Side-chain edits to an antibody Fv against an IrrE N-terminal-like protein

The site presents a mixed chemical problem: nonpolar side chains on its strands lie next to loops rich in glutamate and aspartate, with lysines scattered among them. A binder has to cover the greasy surface without burying charges that have no partner. The target is an IrrE N-terminal-like domain-containing protein from Hyphomonas sp., possibly a single domain of it.

Target sequence: MGVKMSNKKAMELNIGGHLYKIVELPLEHEDNDKELYGRHLVKDNIILINEGIEKTRKLETLIHEILHAICYNTGLEHDERQIEALSNGLFQLGIGEYLWKKSQKK

Starting Fv: VH: EVQLLESGGGLVQPGGSLRLSCAASGFTDSNTRMMWVRQAPGKGLEWVSGIDVIIGKTVYADSVKGRFTISRDNSKNTLYLQMNSLRAEDTAVYYCAYRQIEFEGTEFKDIWGQGTMVTVSS VL: DIQMTQSPSTLSASVGDRVTITCRASQSLYESLAWYQQKPGKAPKLLIYKATNLESGVPSRFSGSGSGTEFTLTISSLQPDDFATYYCQQLKSKWTFGQGTKVEIK

Structure prediction before any mutation:
Amino acid sequence: MGVKMSNKKAMELNIGGHLYKIVELPLEHEDNDKELYGRHLVKDNIILINEGIEKTRKLETLIHEILHAICYNTGLEHDERQIEALSNGLFQLGIGEYLWKKSQKK
Amino acid sequence: EVQLLESGGGLVQPGGSLRLSCAASGFTDSNTRMMWVRQAPGKGLEWVSGIDVIIGKTVYADSVKGRFTISRDNSKNTLYLQMNSLRAEDTAVYYCAYRQIEFEGTEFKDIWGQGTMVTVSS
Amino acid sequence: DIQMTQSPSTLSASVGDRVTITCRASQSLYESLAWYQQKPGKAPKLLIYKATNLESGVPSRFSGSGSGTEFTLTISSLQPDDFATYYCQQLKSKWTFGQGTKVEIK
Repeated sequence: MGVKMSNKKAMELNIGGHLYKIVELPLEHEDNDKELYGRHLVKDNIILINEGIEKTRKLETLIHEILHAICYNTGLEHDERQIEALSNGLFQLGIGEYLWKKSQKK
Repeated sequence: EVQLLESGGGLVQPGGSLRLSCAASGFTDSNTRMMWVRQAPGKGLEWVSGIDVIIGKTVYADSVKGRFTISRDNSKNTLYLQMNSLRAEDTAVYYCAYRQIEFEGTEFKDIWGQGTMVTVSS
Repeated sequence: DIQMTQSPSTLSASVGDRVTITCRASQSLYESLAWYQQKPGKAPKLLIYKATNLESGVPSRFSGSGSGTEFTLTISSLQPDDFATYYCQQLKSKWTFGQGTKVEIK
């Protein structure tokens, strides 16, 4: 059986009318990596999630980066502490699991 | 297509220095990680050093920390490994490797050079 | 540092055999582990990324499983092209490799 199954899952979300790609990568560094759970690459509409963190942390991080994207897209000024508080609140409501599952569908 | 070419290997005496280069031909904007990996003759792979090209963070194996320095010239898409205070146990083939996200964001590639030999001997 | 223990060191097998190689990490990697194949005189080739994902162009007889501290590479039916040395690499911190497993004929 030589059927090649695509194992490249397109993780995508429409955020404010813009198509974002969600990509898991190793982002871990020995030094100065306490802030590297994820990253929003604004120029390319990419959200990076560290593949080497616990799953529930990935879910909260996804919410966190989506909030940054929303603020960027709307021009809303935002404080990192506000984003962290909102992310935590939305995570507690189970929004992270919903968004993660939604990003795996096209 | 991205291709990697290592250079700068050769024979050097213990205590000497060498600088390895790894030139990338093609696009590197979406590279998230570049690294050096070495393999002594007949031995396994040993990760040496890495750099996250998005944020510029560097990390080193304990065996080379303080003696080797990884750096990147952003304008030339070239990765370097400065090796100082070389020892016989640094003798190995040195590979550079890139992990790259394609612009479509649905795949990445692991791209390796062919290796350059470093021999540290009296 | 994260210690990687790969077993076995050498494995003798026949074409058609199911081959299993194990890596254990001294601390949780979550999913941040890769598997490589290397043939003499060649650079390593990525087989599996993020513990379980098959790299593009790699035959489907290869699979990765596990998370946390124990990971397995499986070749469901060994082919002549699969006689090589296999390495795991953790990508959480300092990206160390396992010691390798040489898969030999017989």

All structures and outcomes here come from computational prediction, and none has been tested experimentally. Residues are numbered sequentially along each chain, not by an antibody convention. Each step edits the working design, the best so far, and is compared with it.

Step 1. Light Leu91Ala shortens a CDR-L3 side chain that rests against target Pro26. Predicted affinity decreases sharply, and the edit is dropped. The variant has no reliable docked position. Leucine probably makes a close nonpolar fit with the proline ring that a methyl group cannot reproduce.

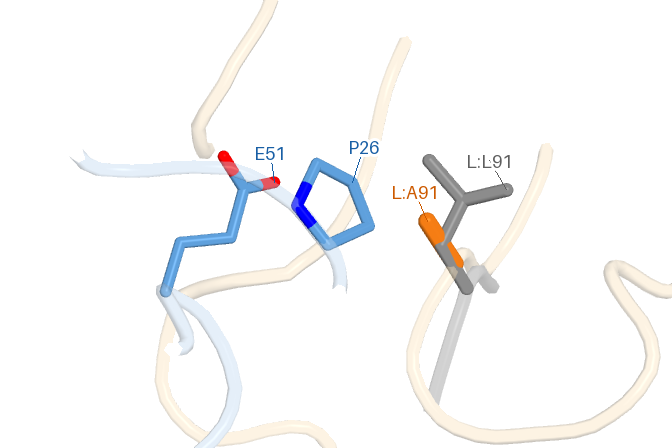
Light Leu91Ala near target Pro26 and Glu51, with the old side chain gray, the new one orange and target residues blue. These views use one predicted model apiece and draw its polar contacts as dashes; a bond that most other predictions lack is treated as absent in the text.

Step 2. The edits are heavy Glu104Met + light Glu31Gln + light Lys94Trp. Heavy Glu104 grazes target Lys21, and light Lys94 grazes target Glu30. Light Glu31 forms a salt bridge with target Lys58 but also lies near the like-charged target Glu24. The modelled interface deteriorates severely, and the set is discarded. No trustworthy placement emerges. Losing the salt bridge may contribute, but three charges vanish together and their effects cannot be separated.

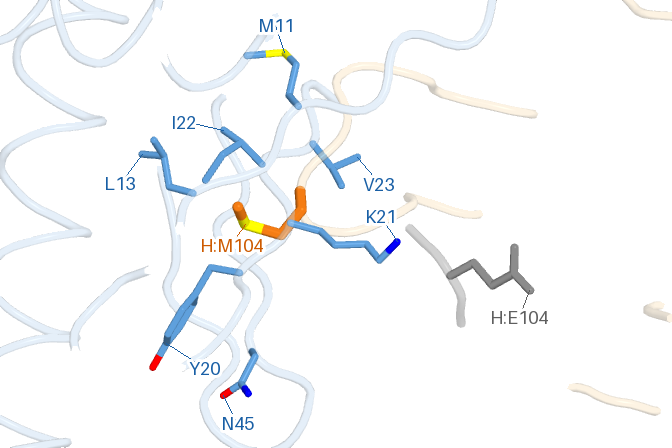
Heavy Glu104Met with target Tyr20, Lys21, Ile22 and Val23.

Step 3. Heavy Thr106Arg + light Tyr30Phe + light Ser32Lys alters CDR-H3 and CDR-L1. Heavy Thr106 contacts target Ala10, light Tyr30 covers target Gly52, Ile53 and Glu54, and light Ser32 hydrogen-bonds to target Glu51. The variant is far inferior by the score and is not kept. Its docking is uncertain. Two long cations replace small residues and could crowd the interface, though this step cannot single out a cause.

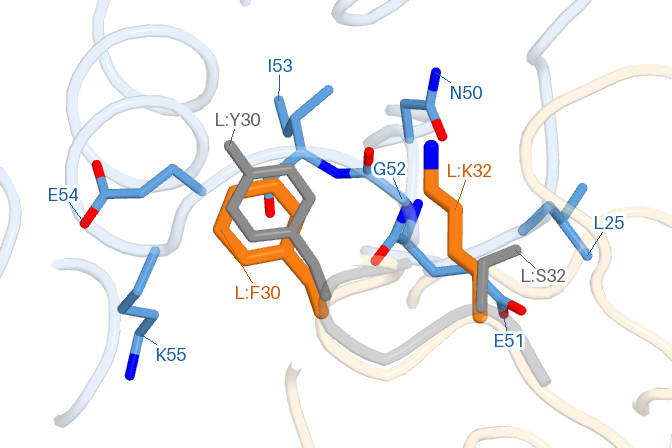
Light Ser32Lys and Tyr30Phe beside target Glu51, Gly52, Ile53 and Glu54.

Step 4. Light Leu29Ile + Leu54Gln + Leu91Val replaces three leucines. The first two only brush target Gly52 and Asn7, respectively, while Leu91 lies on target Pro26. Computed binding goes down steeply, so all three leucines stay. There is no dependable complex to inspect. Given step 1, the shorter valine at light 91 is a plausible cause, but it is not tested alone.

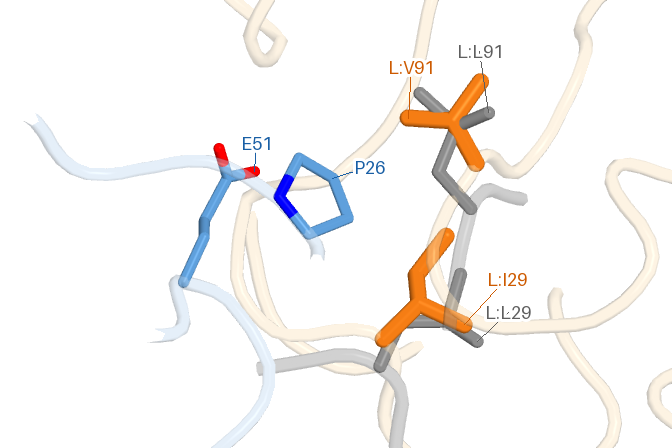
Light Leu91Val and Leu29Ile with target Pro26 and Glu51.

Step 5. The edits are heavy Asn31Tyr + Lys57Arg + Glu104Asp. Asn31 has no consistent target contact, Lys57 in CDR-H2 just reaches target His29, and Glu104 just reaches target Lys21. The modelled interface improves, and this variant becomes the working design. Arg57 now lies against target Asp33 and forms a salt bridge, a pairing that suits its flat guanidinium group. Tyr31 still lacks a steady partner, and Asp104 remains marginal. Elsewhere, heavy Glu102 and Thr106 gain backbone hydrogen bonds to target Lys21, and heavy Glu107 meets target Ala10. The salt bridge may help, but the gain belongs to the three edits together.

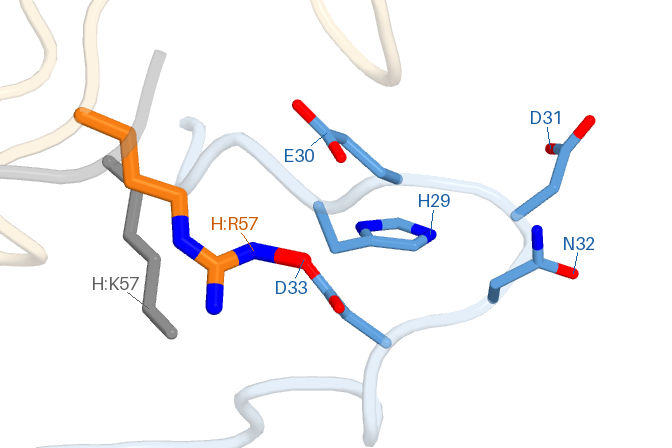
Heavy Lys57Arg beside the target loop from His29 to Asp33.

Step 6. Light Lys94Arg changes a CDR-L3 residue whose backbone hydrogen-bonds to target Glu28. Predicted affinity is essentially unchanged, and lysine is retained. Arginine makes the same bond, as expected for a main-chain contact. Heavy Tyr31 picks up target Leu41 and Asp44, while heavy Thr32 and Ile54 lose their packing on target Leu25 and Arg39, shifts that may cancel.

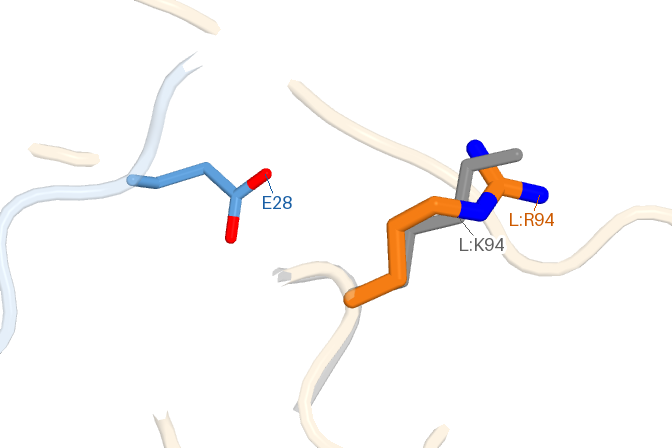
Light Lys94Arg next to target Glu28.

Step 7. Light Ser32Lys, now alone, replaces the serine that nestles against target Glu51 and hydrogen-bonds to it. The edit is predicted to destabilize the complex greatly and is rejected. No credible binding arrangement is found. Although lysine complements glutamate in charge, the position seems to need a short hydrogen-bonding group. This edit could by itself account for step 3.

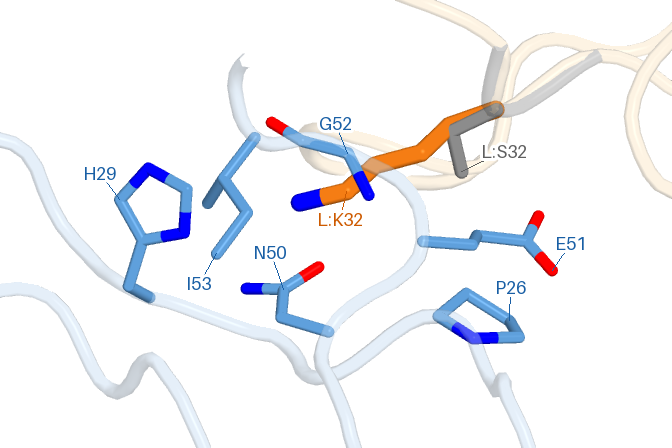
Light Ser32Lys among target Pro26, His29, Glu51 and Gly52.

Step 8. Heavy Lys109Arg swaps cations at a CDR-H3 position with only a glancing contact to target Lys8. Computed binding stays about level, and the working design stands. Arginine finds no steady partner, and packing by heavy Thr32, Ile54 and Glu107 lapses without evident cost. This side chain appears peripheral to the interface.

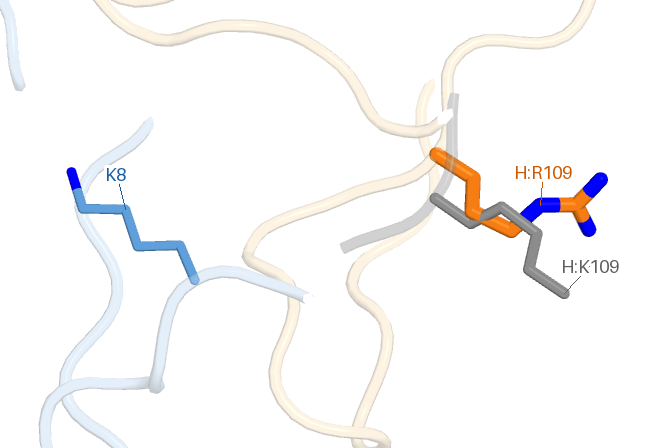
Heavy Lys109Arg near target Lys8.

Step 9. Light Ser93Arg replaces a CDR-L3 serine that hydrogen-bonds to target Glu28 and the backbone of target His29. The two designs are comparable by the score, so serine stays. Arginine lies along target Glu28 and Glu30 and forms a salt bridge with the latter. A few contacts appear elsewhere, but the serine's hydrogen bonds go, as does the bridge from heavy Arg57 to target Asp33. The result looks like an even trade of polar contacts.

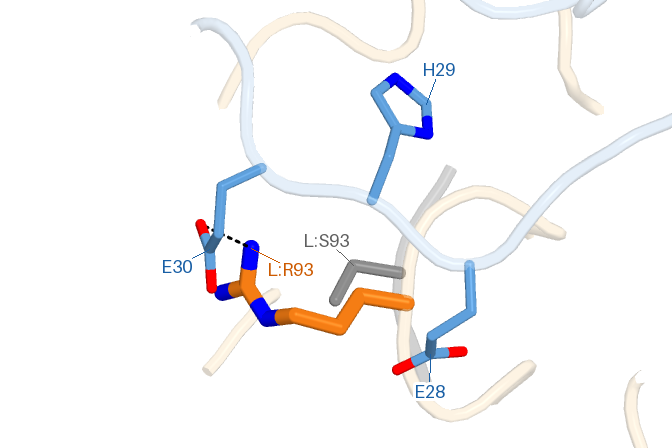
Light Ser93Arg with target Glu28, His29 and Glu30.

Step 10. Light Tyr30Ser removes the CDR-L1 ring that spans target Gly52, Ile53 and Glu54. The modelled interface deteriorates markedly, and the edit is set aside. The Fv cannot be placed with confidence. Serine keeps a hydroxyl but presumably lacks the reach and flat surface needed to cover this loop, where glycine leaves the backbone open to a ring.

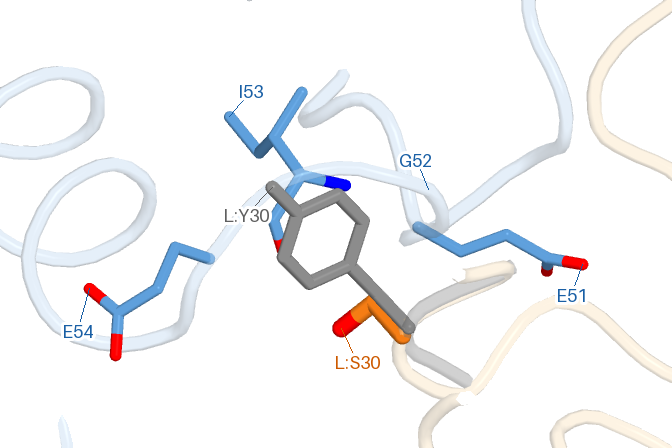
Light Tyr30Ser beside target Glu51, Gly52, Ile53 and Glu54.

Step 11. Heavy Ile55Trp enlarges a CDR-H2 residue that contacts target Glu28 and Leu36. Predicted affinity hardly moves, and isoleucine is kept. The indole spreads over target Leu27, Leu36, Gly38, Arg39 and Leu48. Heavy Tyr31 gains contacts and heavy Thr32 and Ile54 lose some, as in step 6. There is room for bulk here, but tryptophan may partly take over surface that Ile54 already covers.

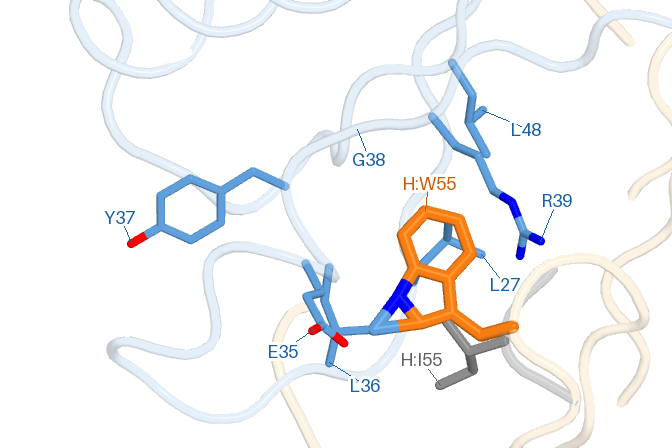
Heavy Ile55Trp against target Leu27, Leu36, Gly38, Arg39 and Leu48.

Step 12. The edits are heavy Asp104Pro + heavy Gly105Arg + light Ser93Ile. Heavy Asp104 skims target Lys21, heavy Gly105 shares a main-chain hydrogen bond with target Ala10, and light Ser93 bonds to target Glu28 and His29. Computed binding goes down heavily, and none is carried forward. The docking is unresolved. Proline could distort CDR-H3, and isoleucine cannot make the serine's side-chain hydrogen bonds, but the responsible edit is unknown.

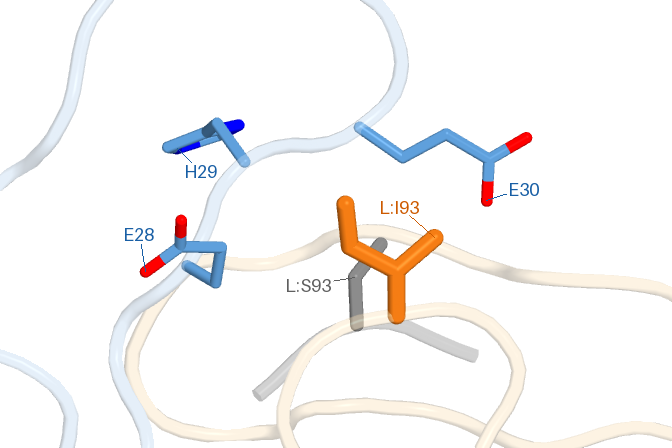
Light Ser93Ile with target Glu28, His29 and Glu30.

Step 13. Heavy Ile54Leu + heavy Thr106Arg + light Ser32Tyr changes three contact residues. Heavy Ile54 sits on target Leu27, Arg39 and Leu48, the backbone of heavy Thr106 bonds to target Lys21, and light Ser32 bonds to target Glu51. The set is predicted to destabilize the complex strongly and is abandoned. No convincing pose results. A bulky residue at light 32 is suspect after step 7, although either heavy edit may contribute.

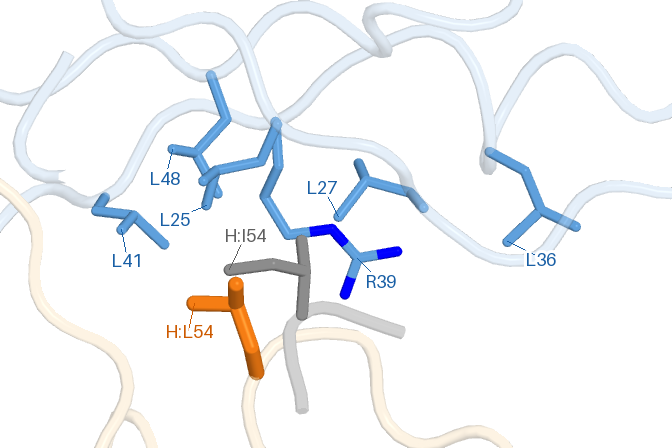
Heavy Ile54Leu among target Leu25, Leu27, Arg39 and Leu48.

Step 14. Light Tyr49Trp enlarges a framework aromatic that leans on target Lys8. The modelled interface is about as good as before, and tyrosine remains. Tryptophan holds no lasting target contact. CDR-H3 gives up its backbone bonds to target Lys21, while heavy Thr106 and Phe108 gain packing on target Ala10 and Val23. The tyrosine's contact seems dispensable, or else this rearrangement compensates.

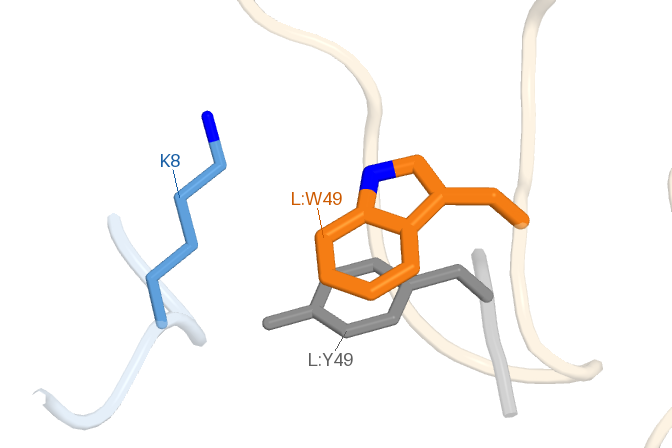
Light Tyr49Trp near target Lys8.

Step 15. Light Tyr30Asn puts a small amide in place of the ring over target Gly52, Ile53 and Glu54. The variant is much inferior by the score and is discarded. As with serine, its position on the target is uncertain. Both results suggest that polarity cannot substitute for the broad surface of tyrosine.

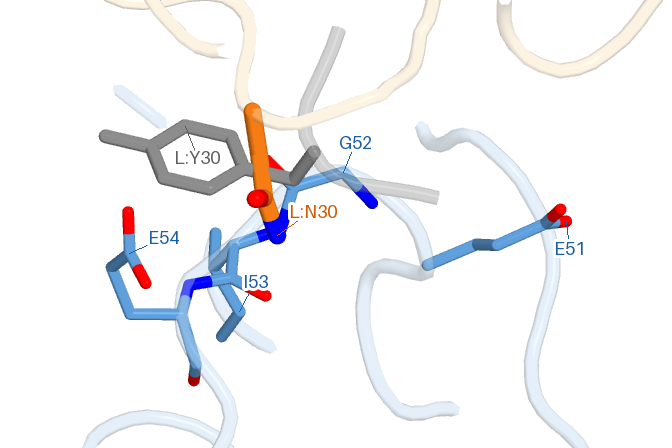
Light Tyr30Asn beside target Glu51, Gly52, Ile53 and Glu54.

Step 16. Light Leu91Phe introduces a ring where leucine meets target Pro26. Predicted affinity decreases greatly, and leucine is retained. Again no reliable complex forms in the model. With both alanine and phenylalanine disfavored on their own, the position appears to need leucine's size and shape rather than hydrophobicity in general.

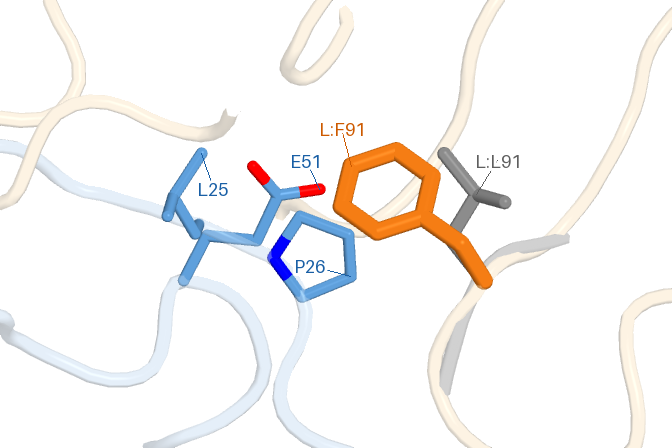
Light Leu91Phe with target Leu25, Pro26 and Glu51.

Step 17. Heavy Gly105Thr adds a branched side chain in CDR-H3, where glycine shares a main-chain hydrogen bond with target Ala10. Computed binding goes up, and the edit joins the working design. The pose shifts, with Thr105 itself only grazing target Lys21. Heavy Thr106 now packs against target Lys21 and Val23, and heavy Phe108 reaches Val23. Heavy Ile101 leaves target Leu25, and the backbone bonds from heavy Glu102 and Thr106 to target Lys21 disappear. The benefit is probably indirect, with threonine favoring a loop shape that lies better along the strand.

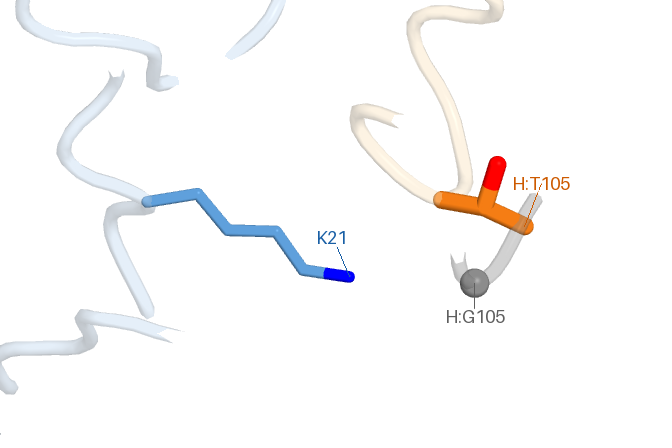
Heavy Gly105Thr near target Lys21.

Step 18. Light Ser32Gly removes the side chain that touches and hydrogen-bonds to target Glu51. The modelled interface deteriorates substantially, and serine stays. Glycine makes only faint contact with target Glu51 and Gly52. Light Glu31 loses its main-chain bond to Glu51, and heavy Asp52 and Ile54 lose contacts with target Glu28 and Arg39. A new salt bridge from light Lys92 to target Asp31 does not compensate. Smallness alone is evidently not enough, and the hydroxyl probably matters.

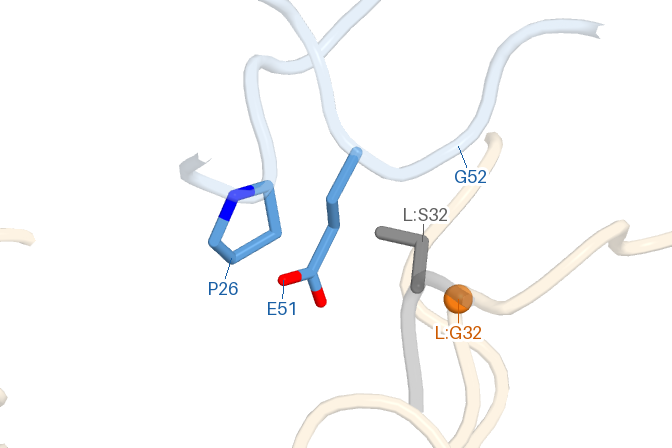
Light Ser32Gly with target Pro26, Glu51 and Gly52.

The best design overall comes from step 17 and carries heavy Asn31Tyr + Lys57Arg + Glu104Asp + Gly105Thr, with the light chain unchanged. It is far superior to the start by the score, although confidence in its predicted interface is only moderate.

Final Fv: VH: EVQLLESGGGLVQPGGSLRLSCAASGFTDSYTRMMWVRQAPGKGLEWVSGIDVIIGRTVYADSVKGRFTISRDNSKNTLYLQMNSLRAEDTAVYYCAYRQIEFDTTEFKDIWGQGTMVTVSS VL: DIQMTQSPSTLSASVGDRVTITCRASQSLYESLAWYQQKPGKAPKLLIYKATNLESGVPSRFSGSGSGTEFTLTISSLQPDDFATYYCQQLKSKWTFGQGTKVEIK

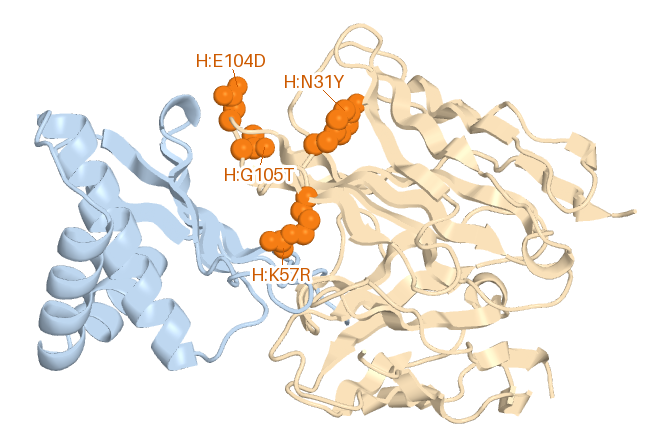
The final complex, with the target pale blue, the binder pale orange and side chains that differ from the start as orange spheres.

For this target, the predictions favor a closely fitted light chain. They call for leucine at light 91 against target Pro26, a broad ring such as tyrosine at light 30 over target Gly52 to Glu54, and a small hydrogen-bonding serine at light 32 for target Glu51. Resizing light 91 or 32 in either direction, or shrinking light 30, is best avoided.

The heavy chain covers the nonpolar strand surface with aliphatic and aromatic groups. Heavy Ile101, Thr106 and Phe108 gather on target Val23, heavy Phe103 lies on target Leu41 and Ile46, and heavy Ile54 lies on target Leu27 and Leu48. Threonine is favored over glycine at heavy 105, apparently for its effect on the loop.

Charge pairs complete the modelled interface: heavy Arg57, heavy Lys65, light Lys50 and light Lys92 meet target Asp33, Glu30, Glu24 and Glu35, respectively, and light Glu31 meets target Lys58. None of these pairs is tested in isolation. Larger side chains at heavy 55 and 109 and light 49, 93 and 94 are tolerated without predicted gain. On this acidic surface, the predictions favor a cation only where it fits, and never at the expense of the close contacts around target Pro26 and Glu51.